Engineer: How does a binder grip a surface where greasy side chains sit among lysines and arginines? That is the problem at this site on the minor capsid protein, and our candidate is a 79-residue minibinder.

The target sequence is: MKARVTVRFNGNFHKKRIKQAVKKSVEIVTIQAAKDSNKYIAKDTGATESSVWSASNFPLGRIVWSTKYAAAIYFGTQSLRRDKNPLASHLWFEVAKKNNLEKWLRITKNAIKSNL

The starting binder is: DERRVRFELGSKSFRVIRILTELAEKAEEVEDPEVQEEAARLFLEALDARDEAERDRLIDEGARLVPGGEARVAAIRAD

Structure prediction before any mutation:
């Protein structure tokens, strides 16, 4: 119902600001979650950690680690080594979430409020 | 041997953010500005909720205010 005339508190304008702010916040928190998760990846050449930057779609809230055997190590069907990273874990996203969830929610809220 | 395996984010916390993003998009379809504002308030409050139960309640309340919201929340939670 978008009359050309003069609805000065137009909900469509308000909707666009909220949607835009939320979308920006998703990108911000998703990048942070990828960074926090990388702390717990078994280090070999660093390829798994660095693949997150090219394989992910952060504006869509999508984090992807794209290397050979990444899924096998993540889900524990292949053992991992901790010689180069003593923090390494299976399910490294879930470990990062357990340690950082409150931070991620705060970042999301603050990003939305800053972009309204 | 170059085989690529991809993980989609499936954590409950990212599902909440995904739900809130999609509900915000659906709020654009709400004609009544008072209802639209109430939905937006509920979604922002859900991010500040004390626990998961309160957050889910706020999401469910907001989902009832936007077109197709309850069905979409259910679909995301089932995935």
């Amino acid at each position: 119902m978008k009359a050309r005339v003069t609805v000065r508190f137009n909900g469509n304008f308000h909707k666009k600001r909220i949607k835009q702010a939320v979308k920006k916040s998703v990108e911000i928190v998703t990048i942070q979650a990828a960074k926090d998760s990388n702390k717990y990846i078994a280090k070999d050449t660093g390829a798994t950690e660095s693949s997150v930057w090219s394989a992910s779609n952060f504006p869509l809230g999508r984090i992807v680690w794209s290397t050979k055997y990444a899924a096998a190590i993540y889900f524990g069907t292949q053992s991992l080594r901790r010689d180069k990273n003593p923090l390494a874990s299976h399910l490294w996203f879930e470990v990062a979430k357990k340690n950082n969830l409150e931070k991620w929610l705060r970042i999301t809220k603050n990003a939305i409020k800053s972009n309204l | 041997d170059e085989r690529r395996v991809r993980f989609e984010l499936g954590s409950k916390s990212f599902r909440v953010i995904r739900i809130l993003t999609e509900l915000a998009e659906k709020a654009e379809e709400v004609e009544d500005p008072e209802v639209q504002e109430e939905a937006a308030r509920l979604f922002l409050e859900a991010l500040d909720a004390r626990d998961e139960a309160e957050r889910d309640r706020l999401i469910d309340e907001g989902a009832r205010l936007v077109p197709g919201g309850e069905a979409r929340v259910a679909a995301i939670r089932a995935d």

Analyst: All structures and binding effects here are model predictions, and experiments might show something different. The binder's strand lies against the target's strand around Arg62 to Ser66. Its first helix meets target Lys19, Val22 and Val26, and its second meets target Thr108, Lys109 and Ile112.

Engineer: Take each step against the running best, initially the starting binder. Does the binder swap Leu47→Phe strengthen or weaken the complex?

Analyst: It is predicted to strengthen it greatly, and becomes the running best. On the second helix, leucine rests against target Thr108 and Lys109, while the ring also reaches Leu105 and Ile112. That patch plausibly suits a hydrophobic side chain. Binder Arg3 and Glu28 also gain hydrogen bonds to the target backbone, so the ring's reach may not be the whole explanation.

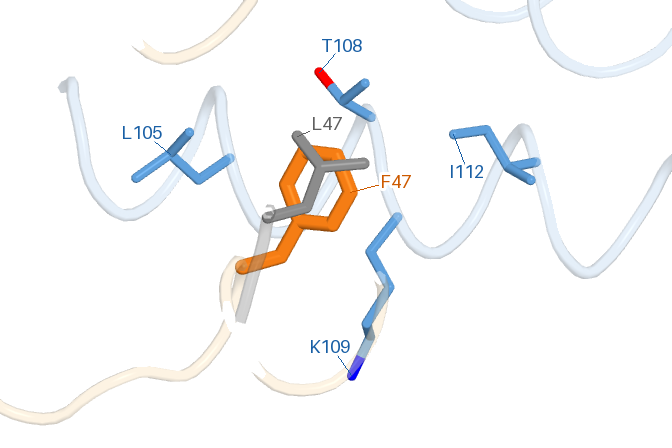
Leu47→Phe, with the old side chain gray, the new one orange, and target Leu105, Thr108, Lys109 and Ile112 blue. The close-ups each come from a single predicted structure, whose polar contacts are dashed; the text counts only contacts that most of the models share.

Engineer: Does Leu44→Ile leave binding intact?

Analyst: No, it severely impairs predicted binding, so leucine stays. Leu44, on the second helix, lies against target Lys109 and Lys113, whereas isoleucine keeps only Lys109. Several first-helix contacts also disappear. The two residues are equal in size, so I suspect shape: isoleucine branches closer to the backbone and may fit the lysines' hydrocarbon stems less well.

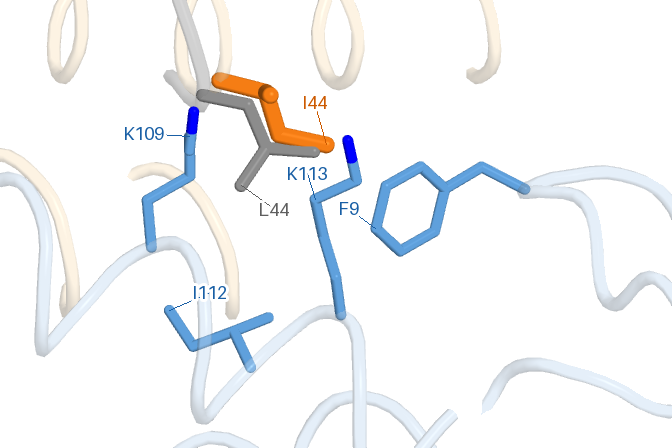
Leu44→Ile beside target Phe9, Lys109, Ile112 and Lys113.

Engineer: Is the Glu8→Gly variant going to bind the target worse?

Analyst: No, about equally in the prediction, and the swap is not kept. Glu8, on the binder's strand, forms a salt bridge with target Arg62. Glycine loses this and only grazes target Gly61, suggesting that the charge pair contributes little overall.

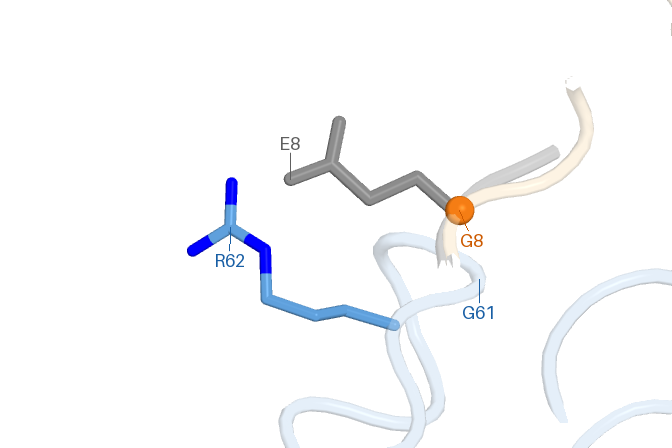
Glu8→Gly beside target Gly61 and Arg62.

Engineer: How would you characterise the impact of Ala24→Leu on the bound state?

Analyst: The modelled bound state is stabilised, and Leu24 joins the running best. Alanine on the first helix hardly reaches target Ile18 and Val22, while leucine settles against Ile18. Better hydrophobic contact is a reasonable explanation, although other contacts shift: binder Gln36 also meets target Ile18, and binder Arg3 loses its backbone hydrogen bond.

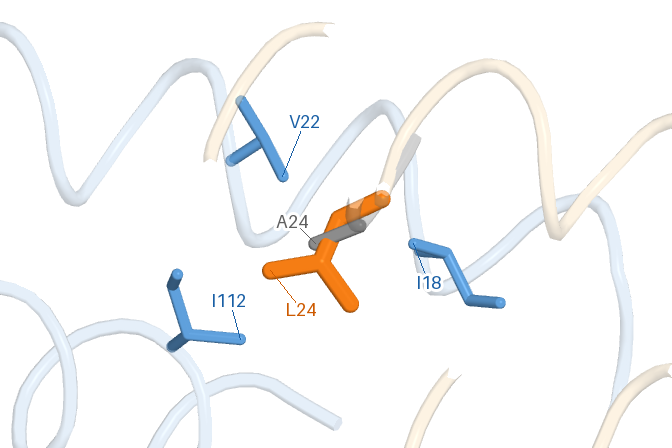
Ala24→Leu with target Ile18, Val22 and Ile112.

Engineer: Would you expect Phe47→Pro to destabilise the complex?

Analyst: Yes, I expect it to, so phenylalanine stays. Proline retains target Leu105 and Lys109 but loses Thr108 and Ile112. It also lacks the backbone amide hydrogen that a helix relies on, so it may distort the binder's second helix.

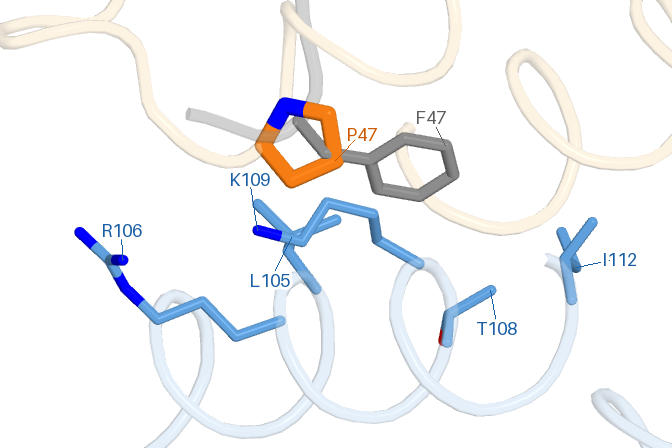
Phe47→Pro facing target Leu105, Thr108, Lys109 and Ile112.

Engineer: Does Gly62→Ala strengthen or weaken the complex?

Analyst: It weakens it sharply in the prediction and is dropped. Binder Gly62 sits in the third helix with no consistent target contact, and the variant cannot be placed reliably on the target. The contacts do not explain this. An added methyl might crowd the binder's own fold, but that is conjecture.

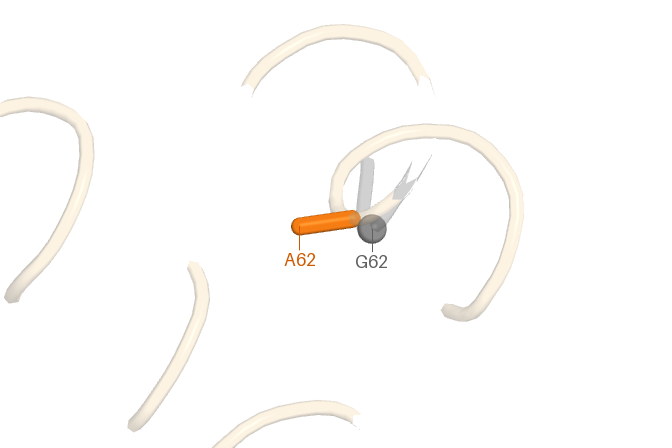
Gly62→Ala, with the variant laid onto the earlier design's pose and no target residue close enough to draw.

Engineer: Does Asp48→Tyr leave binding intact?

Analyst: No, computed binding is badly impaired, so aspartate stays. Asp48, on the second helix, touches target Lys109 and forms a salt bridge with it. Tyrosine removes the charge and adds bulk, and either could matter. The variant's bound arrangement is too uncertain to say what the ring touches.

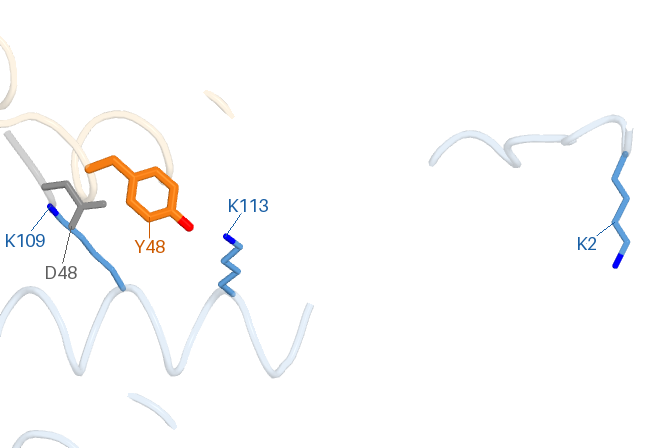
Asp48→Tyr with target Lys2, Lys109 and Lys113.

Engineer: Is the Ala40→Val variant going to bind worse?

Analyst: No, it is predicted to bind better, and Val40 is carried forward. Alanine on the second helix contacts target Phe13, whereas valine only brushes target Ile18 and Leu116, which hardly explains a gain. The benefit may be indirect, since binder Pro33 and Gln36 now meet target His14, and binder Phe14 meets target Ile63.

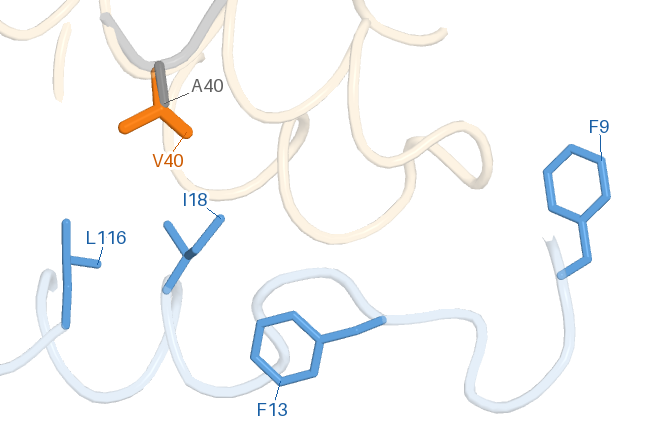
Ala40→Val among target Phe9, Phe13, Ile18 and Leu116.

Engineer: What is the impact of Phe47→Gln on the bound state?

Analyst: The modelled bound state is destabilised, and the swap is set aside. Glutamine keeps target Leu105, Thr108 and Lys109, and even hydrogen-bonds to the Lys109 backbone, but loses Ile112. That bond probably fails to repay the cost of taking a polar amide out of water and onto a greasy patch.

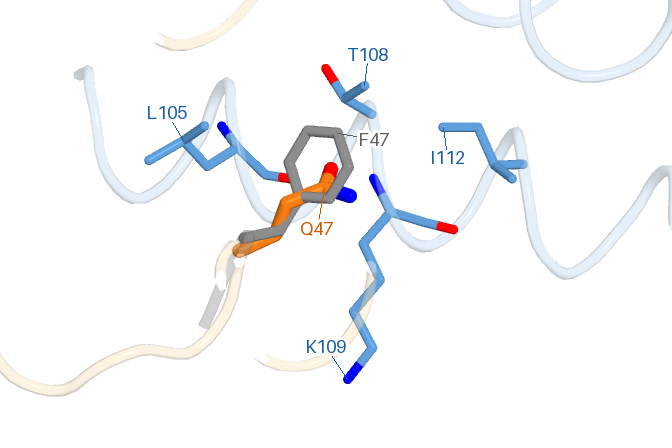
Phe47→Gln facing target Leu105, Thr108, Lys109 and Ile112.

Engineer: Would you expect Glu25→Leu to destabilise the complex?

Analyst: No, predicted stability stays about the same, and Glu25 remains. Either side chain reaches from the first helix to target Lys19 and Val22. Binder Leu24 gains contact with that valine, but binder Glu28 loses its hydrogen bonds to the target backbone, and binder Glu29 its salt bridge to target Lys19. Gains and losses may cancel.

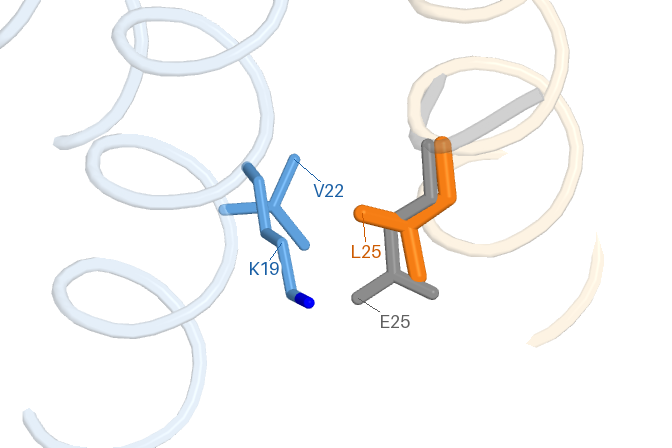
Glu25→Leu beside target Lys19 and Val22.

Engineer: Does Gln36→Tyr strengthen or weaken the complex?

Analyst: It weakens the modelled complex, so glutamine stays. From the second helix, Gln36 fits against target His14, Lys15 and Ile18 and hydrogen-bonds to the Lys15 backbone. Tyrosine bonds to His14 instead and loses Lys15, while binder Glu29 loses its salt bridge. A slim, flexible amide seems to suit this target loop better than a rigid ring.

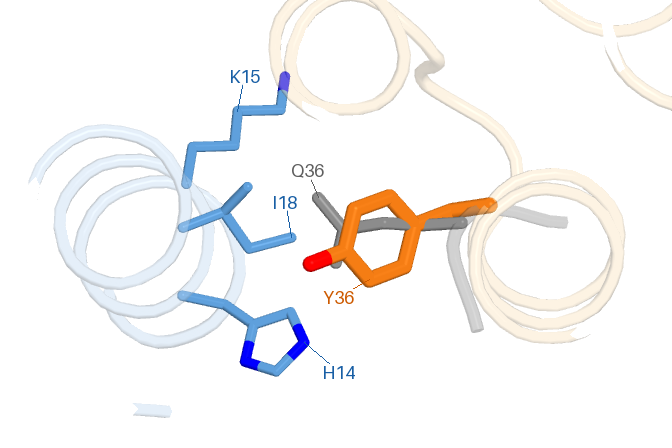
Gln36→Tyr beside target His14, Lys15 and Ile18.

Engineer: Does going back with Phe47→Leu leave binding intact?

Analyst: Yes, predicted binding is essentially untouched, and the running best keeps Phe47. Leucine holds target Thr108 and Lys109 and gives up Leu105 and Ile112. Those contacts do not explain why the earlier large gain is not undone. With binder Leu24 and Val40 present, the interface may depend less on the ring.

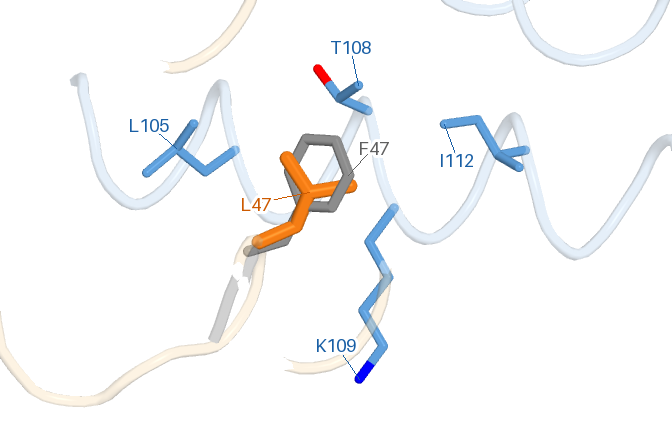
Phe47→Leu facing target Leu105, Thr108, Lys109 and Ile112.

Engineer: Is the Glu28→Gln variant going to bind worse?

Analyst: No, it is expected to bind about equally, and is not adopted. On the first helix, both residues touch target Lys16, Ile18 and Lys19 and hydrogen-bond to the backbone of the latter two, with glutamine also reaching Lys15. Hydrogen bonding appears to need no negative charge here.

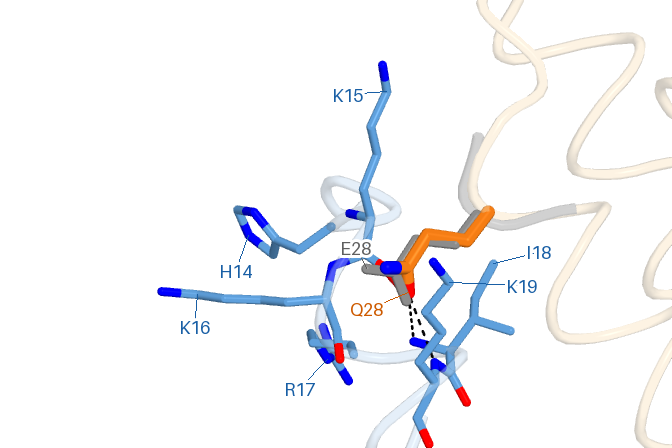
Glu28→Gln alongside the target stretch from His14 to Lys19.

Engineer: How would you characterise the impact of Glu8→Arg?

Analyst: The computed bound state is about as stable as before, so Glu8 stays. Arginine still lies against target Arg62, but the salt bridge gives way to neighbouring positive charges. Water may screen them, which would also fit glycine's neutral result at this position.

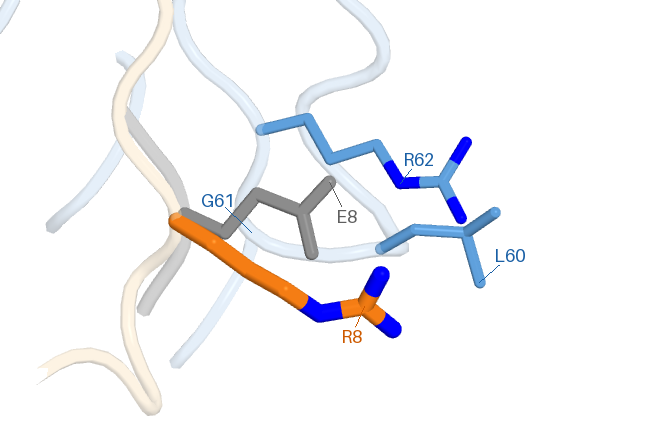
Glu8→Arg near target Leu60, Gly61 and Arg62.

Engineer: Would you expect Ala27→Ile to destabilise the complex?

Analyst: Yes, the complex is predicted to be less stable, and alanine stays. Alanine on the first helix only skims target Ile18, while isoleucine presses against it. Neighbouring binder Glu28 then loses its hold on target Lys16 and Ile18 and forms new interactions with Lys15 and Lys19. The extra bulk may displace a better arrangement.

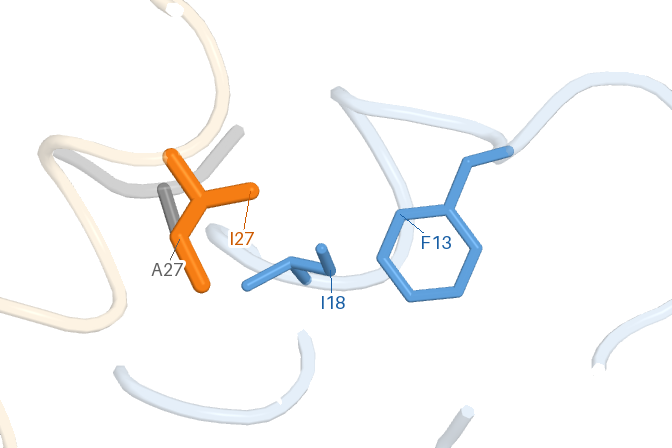
Ala27→Ile beside target Phe13 and Ile18.

Engineer: Does Glu2→Val strengthen or weaken the complex?

Analyst: It does neither in the prediction, and is not kept. Glu2, in the loop at the binder's beginning, scarcely meets target Ala71, and valine makes no lasting contact. There seems to be little at stake.

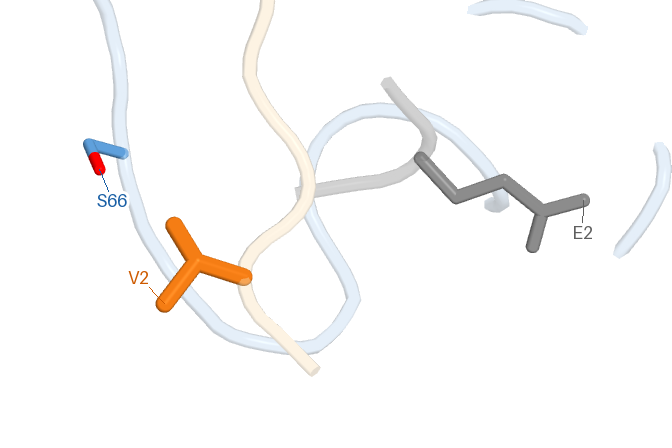
Glu2→Val near target Ser66, with the old binder laid onto the new pose.

Engineer: Does Phe47→Met leave binding intact?

Analyst: Yes, modelled binding is essentially unchanged, and Phe47 remains. Methionine covers target Leu105, Thr108, Lys109 and Ile112, as the ring does. Set beside leucine and glutamine, this suggests that hydrophobic character matters more here than aromaticity.

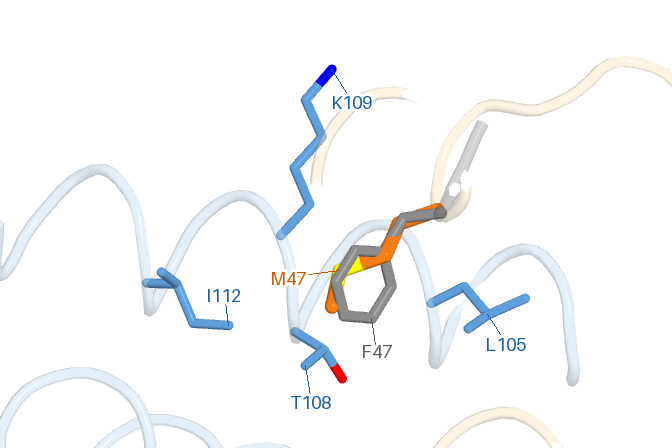
Phe47→Met facing target Leu105, Thr108, Lys109 and Ile112.

Engineer: Is the Arg3→Gln variant going to bind worse?

Analyst: No, about equally by prediction, so Arg3 stays. From the loop before the binder's strand, arginine makes glancing contact with target Trp65 through Lys68, and Ala70. Glutamine forms a backbone-to-backbone hydrogen bond with target Thr67, which does not use its side chain and brings no evident advantage.

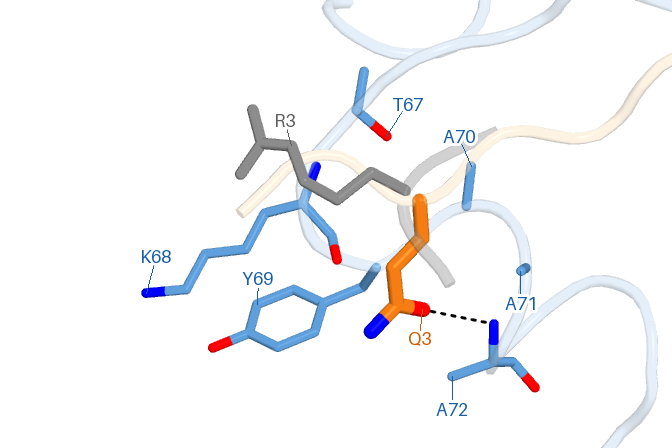
Arg3→Gln alongside the target stretch from Thr67 to Ala72.

Engineer: Which design ranks best overall?

Analyst: The one carrying Ala24→Leu + Ala40→Val + Leu47→Phe. It is predicted to bind far better than the start, and its interface is modelled with confidence.

Its sequence is: DERRVRFELGSKSFRVIRILTELLEKAEEVEDPEVQEEAVRLFLEAFDARDEAERDRLIDEGARLVPGGEARVAAIRAD

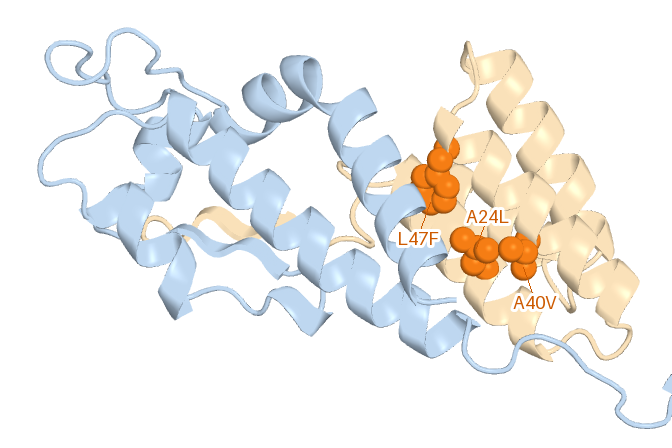
The whole final complex, with the target pale blue, the binder pale orange, and the side chains that differ from the start as orange spheres.

Engineer: So what does this target want from a binder?

Analyst: The predictions favor a paired strand with closely fitted helices beside it. Binder Val5, Phe7 and Leu9 bond backbone to backbone with target Trp65, Ile63 and Gly61, while binder Phe7 and Phe14 meet the target's aromatic side chains. No step varies these, so their importance is inferred from structure alone.

On the binder's second helix, the predictions favor leucine at 44, aspartate at 48 opposite target Lys109, and a hydrophobic residue at 47, where phenylalanine, methionine and leucine do about equally once Leu24 and Val40 are present. Near target Ile18, they favor that leucine and valine, a small residue at binder position 27, and glutamine at 36 to reach the target backbone. Binder position 28 bonds to that backbone as either glutamate or glutamine, and positions 2, 3, 8 and 25 tolerate the swaps tried.

The binder swaps they count against are proline or glutamine at 47, isoleucine at 27 or 44, tyrosine at 36 or 48, and alanine in place of Gly62, even though that glycine lies away from the target.